Interviewer: The starting design is an antibody Fv against a DUF5615 family PIN-like protein from Hymenobacter.

Target: MRFVVDAGVGTSVEKLLRKLGHETTAVRDLDPHLPDVEVLALAARQTAIVVTMDKDFGDLIFKELRPHHGILLLRLDEATGPERATVVRLILEQHAAELPGRFAVFQHERLRISR

Starting design: VH: EVQLVESGGGLVQPGGSLRLSCAASGFTFSSYSMNWVRQAPGKGLEWVGEIGSETLGYTTHYAESVKGRFTISRDDSKNSLYLQMNSLKTEDTAVYYCARISVPLRSNSGKPNYDDPWGQGTTVTVSS VL: DIVMTQTPLSLSVTPGQPASISCKSSQSSLPIIANLLLNWVLQKPGQSPQRLIYEASNRDSGVPDRFSGSGSGTDFTLKISRVEAEDVGVYYCMQLLEPYTFGQGTKLEIK

Predicted structure:
Amino acid sequence: MRFVVDAGVGTSVEKLLRKLGHETTAVRDLDPHLPDVEVLALAARQTAIVVTMDKDFGDLIFKELRPHHGILLLRLDEATGPERATVVRLILEQHAAELPGRFAVFQHERLRISR
Amino acid sequence: EVQLVESGGGLVQPGGSLRLSCAASGFTFSSYSMNWVRQAPGKGLEWVGEIGSETLGYTTHYAESVKGRFTISRDDSKNSLYLQMNSLKTEDTAVYYCARISVPLRSNSGKPNYDDPWGQGTTVTVSS
Amino acid sequence: DIVMTQTPLSLSVTPGQPASISCKSSQSSLPIIANLLLNWVLQKPGQSPQRLIYEASNRDSGVPDRFSGSGSGTDFTLKISRVEAEDVGVYYCMQLLEPYTFGQGTKLEIK
Repeated sequence: MRFVVDAGVGTSVEKLLRKLGHETTAVRDLDPHLPDVEVLALAARQTAIVVTMDKDFGDLIFKELRPHHGILLLRLDEATGPERATVVRLILEQHAAELPGRFAVFQHERLRISR
Repeated sequence: EVQLVESGGGLVQPGGSLRLSCAASGFTFSSYSMNWVRQAPGKGLEWVGEIGSETLGYTTHYAESVKGRFTISRDDSKNSLYLQMNSLKTEDTAVYYCARISVPLRSNSGKPNYDDPWGQGTTVTVSS
Repeated sequence: DIVMTQTPLSLSVTPGQPASISCKSSQSSLPIIANLLLNWVLQKPGQSPQRLIYEASNRDSGVPDRFSGSGSGTDFTLKISRVEAEDVGVYYCMQLLEPYTFGQGTKLEIK
């Protein structure tokens, strides 16, 4: 699978995705201040899933109806990088096939997947 | 019925090698990470290591006590998990269990599931 | 490695009485996801281990409701409201942040 990892998610998630064999673009390596709309456009061009902690992606998808190939929103702002990576690993293990084209939110120890 | 059946245990001298197998049935083996756990006589449980599913790129992780000596592998076409044990020590004497150990993530797209089955165990004795 | 410390290491309980087992993590900070990563495992005499509680508080299928798990962060508790003879065995807490580790075990016996 292909991923675009938004700035602030952390290097532990980036390293995990690459260790698992996924093509991974880290926004912090390109421009850590890249606006969310441009992060989304980058991922759309790459047919990649966005991994982010920024809830404002919801507006881009559900209000503005922008094209995407999947969004994984982690509501894990207070977690460490390794904890976020553990959550991503569990999601990929159990729900990877459900992520393409979907808006998924991990919050309150559960995953919600929307159309 | 979900089952895990270990085999290949036996008596071996220190410094020797042994290969354990675990046959899985009743579930989609390729979808799950698999684990080895051991229990020395009269002692508690000790995690030995894990091999990830296909989705996790078959990545392996090991307890420090066995790293460099033990190798976990799997063959999804045979629904089988393996533990290659080299440079065995007397402290490796234990019952070895294969286990599916999961962290189910609750979701709205399907109900979380699990059995986390453990096998019956196979005994490894490392003795002069 | 994360050390899980169980207390007590042994319990002898009259049938019908409650039992409580504590499990404490050596981690100094509260992991945000600690509850996802905490299981309780029971090994009955002569049997393989089997999961009893997952994610700190959820009973596995077929586990009686007299078993309850609670806690968060670094402190977890397993309670049996009324111990029965079939509850005999060794109870382990298990944490699932790699490398996985077990508590020392708590042996439950009937008086």

With each chain numbered sequentially, how do the heavy chain (HC) and light chain (LC) sit?

Designer: All structures and substitution effects here come from computer prediction, not measurement. HC CDR3 lies across target L90, Q94 and F106 and pairs with a strand at target L111. HC CDR1 and CDR2 meet target E93, while the LC covers the area around target E83 and T86.

Interviewer: What does LC L30S do?

Designer: The leucine has no consistent contact with the target, and predicted binding is essentially unchanged. Serine finds no partner either, so the parent sequence stays.

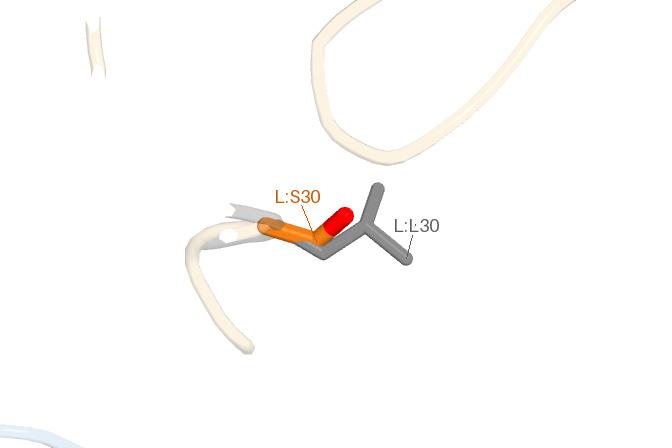
LC L30S is shown with the old side chain gray and the new one orange; target residues, blue in close-ups, are too distant to appear. Throughout, dashed lines are the polar contacts of just the one model drawn; a bond that most other predictions lack is treated as absent in the text.

Interviewer: And HC L105I?

Designer: The leucine rests against target L90, I91, Q94 and F106, its backbone hydrogen-bonding to Q94. This design is predicted to bind better and becomes the parent sequence. Isoleucine trades target I91 for H95 and adds a backbone hydrogen bond there. Branching nearer the backbone may seat the loop more snugly.

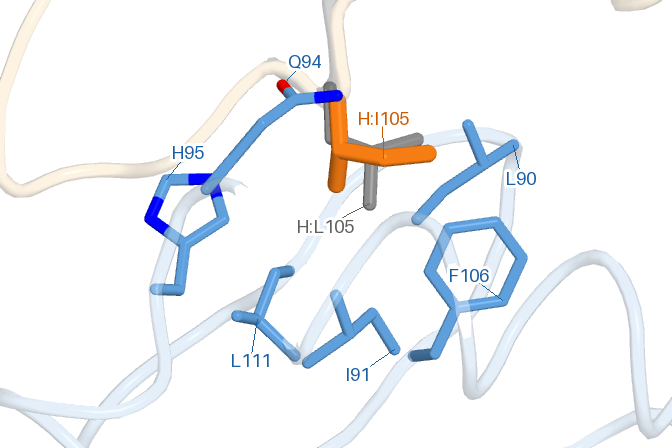
HC L105I is shown with target L90, I91, Q94, H95, F106 and L111.

Interviewer: What about HC E54K/T55S?

Designer: HC E54 has no lasting contact, and HC T55 grazes target L92, E93 and A96. Predicted binding holds level, so neither substitution is kept. Serine hydrogen-bonds to the backbone of target L92, apparently to little effect, and lysine stays unengaged.

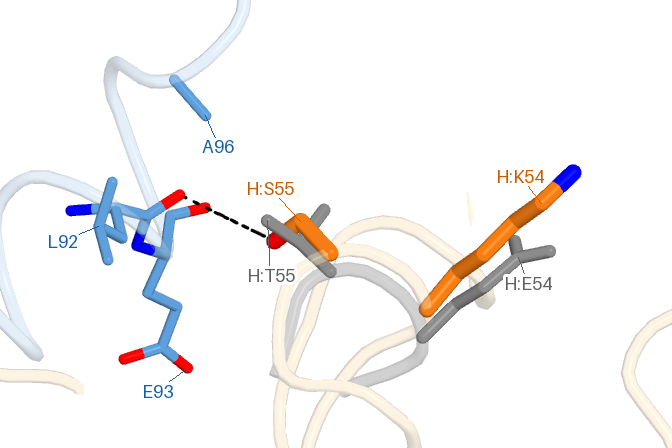
HC E54K/T55S is shown with target L92, E93 and A96.

Interviewer: How does HC P104A/S107G fare?

Designer: The proline brushes target Q94, and the serine leans on target L111. The pair is predicted to bind worse. Alanine still brushes Q94, glycine only skims the target, and HC S109 loses its hydrogen bond to target E98. The loop may become too flexible, though neither substitution is isolated.

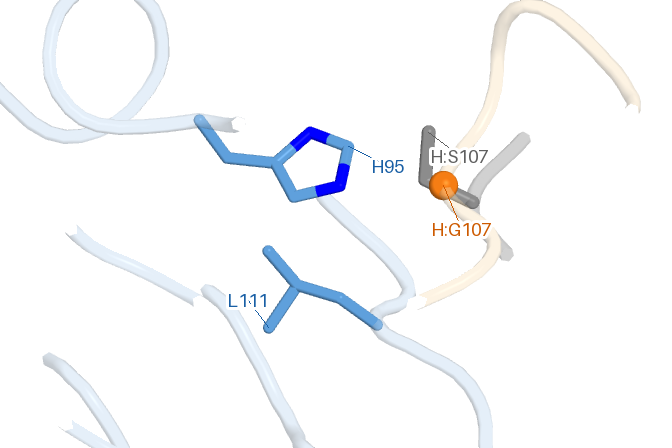
HC S107G is shown with target H95 and L111.

Interviewer: And HC S33L/T59W?

Designer: The serine hydrogen-bonds to target E93 through side chain and backbone, while the threonine touches target K19. Predicted binding is worse. Tryptophan reaches target L16, L20 and R89, but leucine loses the E93 bonds, and HC H61 releases target K19. The new packing probably cannot repay those polar losses.

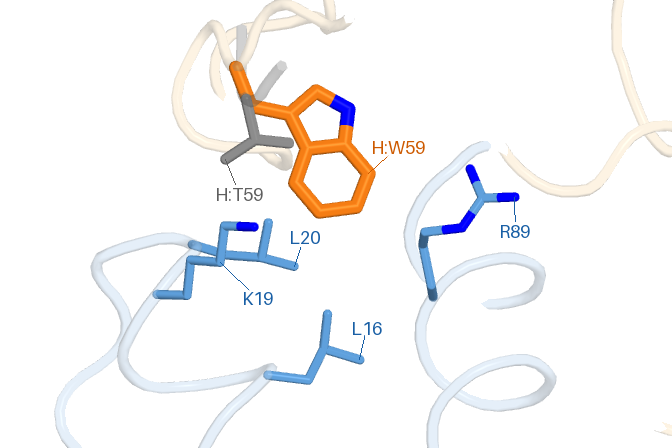
HC T59W is shown with target L16, K19, L20 and R89.

Interviewer: What happens with HC V103L/I105R?

Designer: Both original residues lie against target L90 and hydrogen-bond through their backbones to target Q94. The design is predicted to bind far worse, and no reliable placement emerges. A charge on a largely hydrophobic patch is a plausible cause, but the larger leucine could contribute.

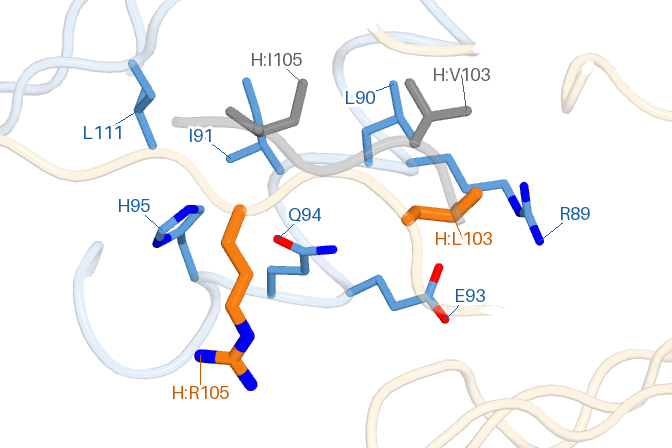
HC V103L/I105R is shown with target residues including L90, Q94 and H95.

Interviewer: What about LC N35V?

Designer: Asparagine just reaches target E109. With valine, the Fv is predicted to bind worse. It sits more closely against E109, possibly a poor match of nonpolar group and acid. Elsewhere, HC S33 loses its backbone bond to target E93, and HC H61 its bond to target K19.

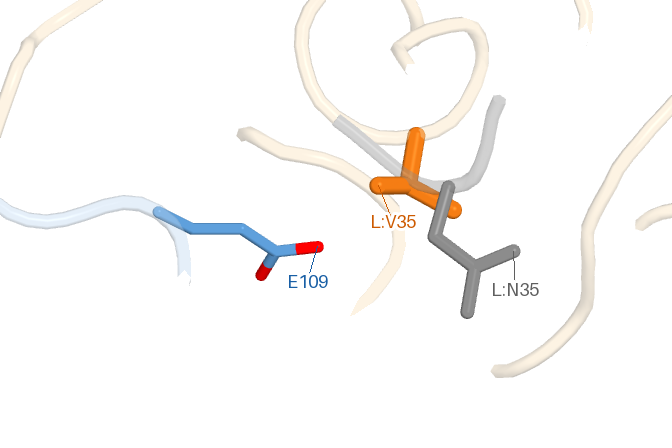
LC N35V is shown with target E109.

Interviewer: And next door, LC L36P?

Designer: In the parent sequence, this leucine lightly touches target F106 and E109. The proline design is predicted to bind worse. Proline holds no contact, and LC L37 comes off target T86, perhaps because the constrained backbone reshapes the loop.

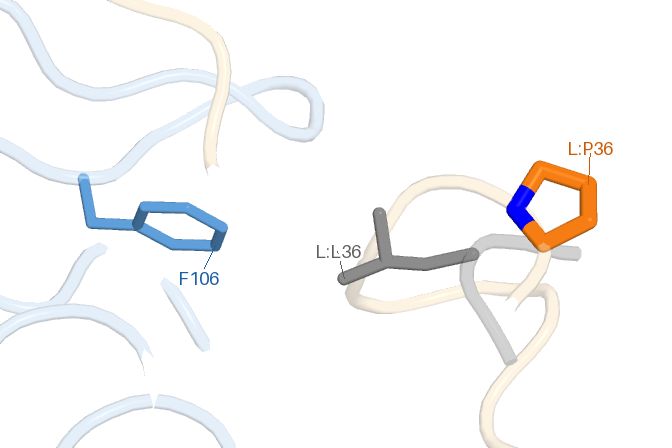
LC L36P is shown with target F106.

Interviewer: What comes of HC P104N/LC Y100W?

Designer: The proline grazes target Q94, and the tyrosine grazes target R89. Worse binding is predicted. Asparagine keeps the faint contact, tryptophan has none, and the same HC S33 and H61 bonds disappear. The local contacts do not explain why.

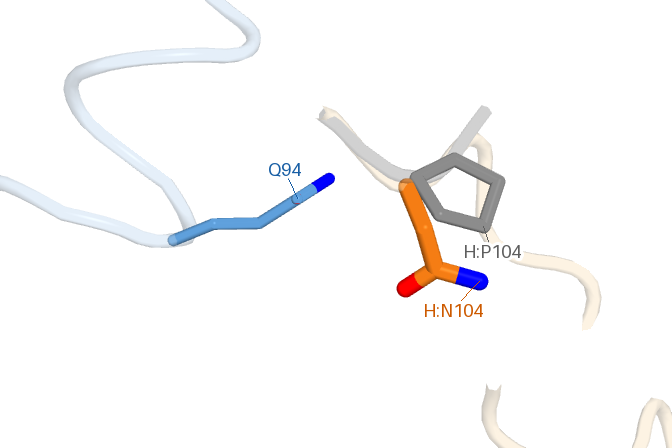
HC P104N is shown with target Q94.

Interviewer: And HC P104Q/LC E98Y?

Designer: The proline and glutamate make only glancing contact, with target Q94 and R89 respectively. This design is also predicted to bind worse. Glutamine stays peripheral, while tyrosine lies along R89 and hydrogen-bonds to it. Contacts lost elsewhere, at target T86, E93 and Q94, may outweigh that gain.

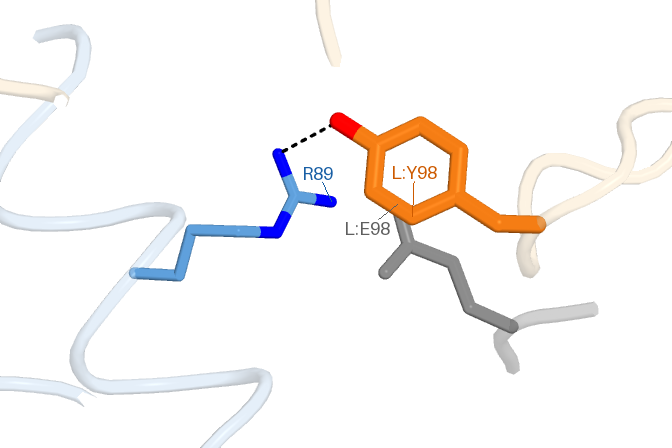
LC E98Y is shown with target R89.

Interviewer: How about HC S53N/LC L30S?

Designer: HC S53 skims target E93. In the current parent sequence, LC L30 touches target E78 and A79, with a backbone hydrogen bond to target E83. The pair is predicted to bind better and joins HC L105I in the parent sequence. Asparagine hydrogen-bonds to the backbone of E93, while serine keeps the A79 and E83 contacts. Asparagine's longer reach may explain the gain, but the earlier neutral result for LC L30S comes from a different parent, so the credit stays shared.

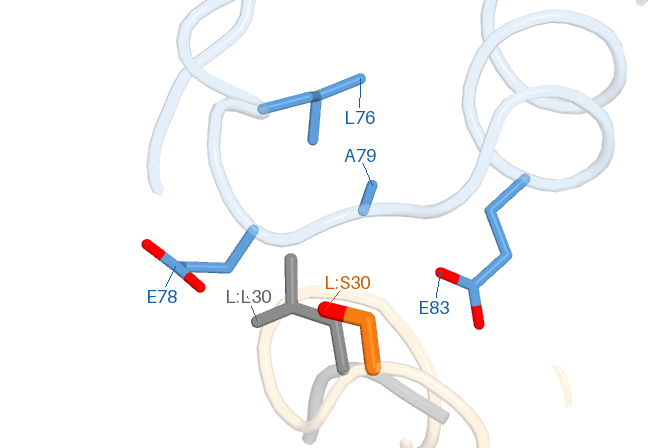
LC L30S is shown with target L76, E78, A79 and E83.

Interviewer: What does HC I105V/LC S30R do?

Designer: The isoleucine contacts target L90, Q94, H95 and F106, and the serine contacts target A79 and E83. Binding is predicted to be worse. Valine keeps the same partners, whereas arginine disengages and LC I32 and I33 take over backbone bonding to E83. Either valine's smaller volume or the rearranged LC loop could be responsible.

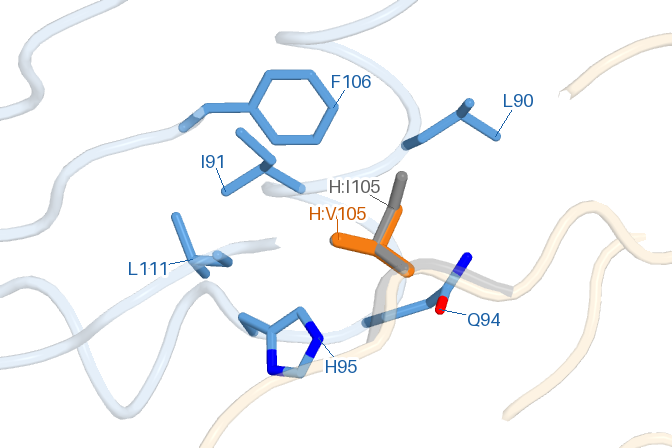
HC I105V is shown with target residues including L90, Q94, H95 and F106.

Interviewer: And HC I105K/LC L97Q?

Designer: The isoleucine occupies that same patch, and the leucine rests on target E83 and T86. This design is predicted to bind far worse, with no dependable binding arrangement. Making two hydrophobic contact residues polar is probably costly, though their shares cannot be separated.

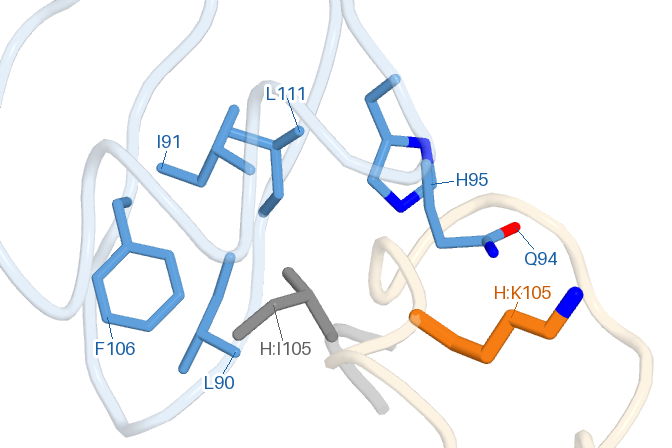
HC I105K is shown with target residues including L90, I91 and F106.

Interviewer: What about HC E50Y/I105Q?

Designer: The glutamate forms a salt bridge with target R89, and the isoleucine covers target L90 and its neighbours. Predicted binding is far worse. Tyrosine touches and hydrogen-bonds to R89 without pairing its charge. Glutamine keeps the backbone bonds but leaves L90. Both losses may matter.

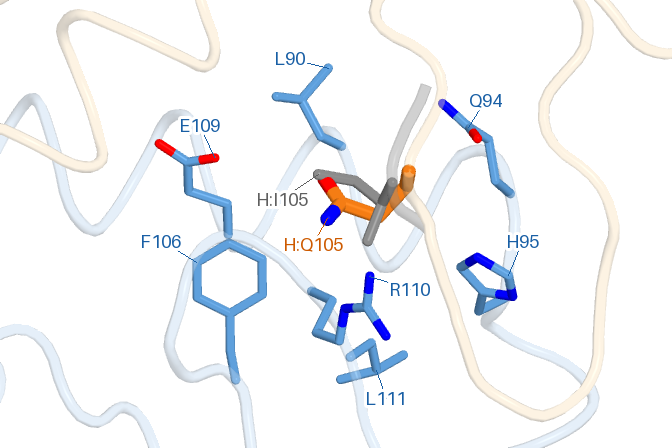
HC I105Q is shown with target residues including L90, Q94, H95 and F106.

Interviewer: How does HC P104I do?

Designer: The proline only brushes target Q94. The design is predicted to bind about as well, and the parent sequence stays. Isoleucine makes the same light contact, suggesting that the proline ring is not essential.

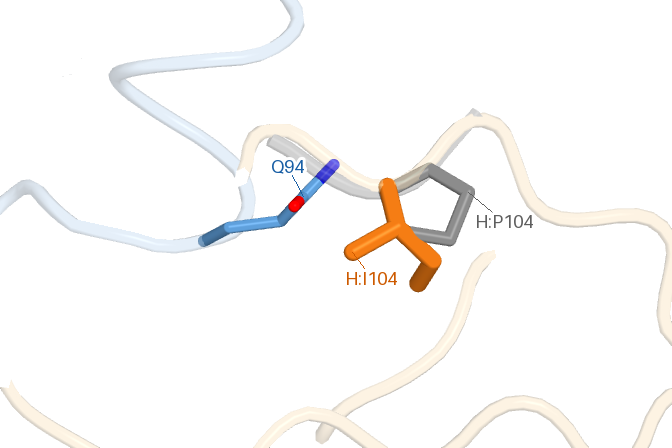
HC P104I is shown with target Q94.

Interviewer: And HC I105Q/LC S30N?

Designer: The isoleucine sits against target L90, Q94, H95 and F106, while the serine touches target A79 and bonds to target E83. Much worse binding is predicted. Glutamine loses L90, F106 and the backbone bond to H95, and asparagine keeps only the E83 bond. Both HC I105Q designs give up L90, which points to lost hydrophobic packing, although neither isolates it.

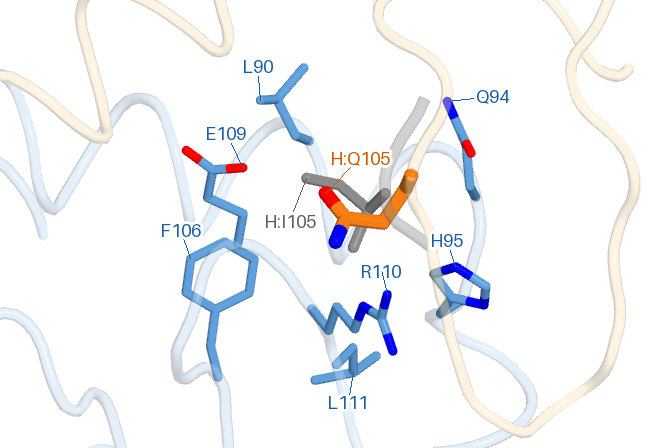
HC I105Q is shown with target residues including L90, H95, F106 and L111.

Interviewer: Which design comes out best overall?

Designer: The one carrying HC S53N/L105I and LC L30S. It is predicted to bind far better than the start, with a confidently modelled interface.

Final design: VH: EVQLVESGGGLVQPGGSLRLSCAASGFTFSSYSMNWVRQAPGKGLEWVGEIGNETLGYTTHYAESVKGRFTISRDDSKNSLYLQMNSLKTEDTAVYYCARISVPIRSNSGKPNYDDPWGQGTTVTVSS VL: DIVMTQTPLSLSVTPGQPASISCKSSQSSSPIIANLLLNWVLQKPGQSPQRLIYEASNRDSGVPDRFSGSGSGTDFTLKISRVEAEDVGVYYCMQLLEPYTFGQGTKLEIK

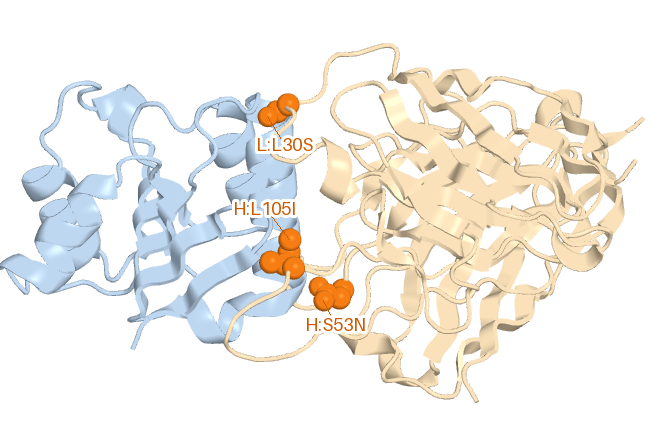
The whole complex is shown with the target pale blue, the binder pale orange and the substituted side chains as orange spheres.

Interviewer: So what does this target want from a binder?

Designer: The predictions favor a branched hydrophobic side chain at HC 105, with isoleucine ahead of leucine. It joins HC V103 on target L90, reaches target F106 and offers its backbone to target Q94 and H95, while the loop continues along target L111.

Around that core, they favor small hydrogen-bonding residues, HC S33 and N53, at target E93. The best design also has the acids HC E50 and LC E98 at target R89, HC H61 at target K19, the nonpolar LC L37 and L97 on target T86, and a compact LC S30 beside target A79 and E83.

They argue most strongly against charged or polar residues at HC 105, although each such design carries a second substitution. They also disfavor LC N35V, LC L36P, loosening HC CDR3 with P104A/S107G, and adding bulk at the expense of the hydrogen bonds to target E93.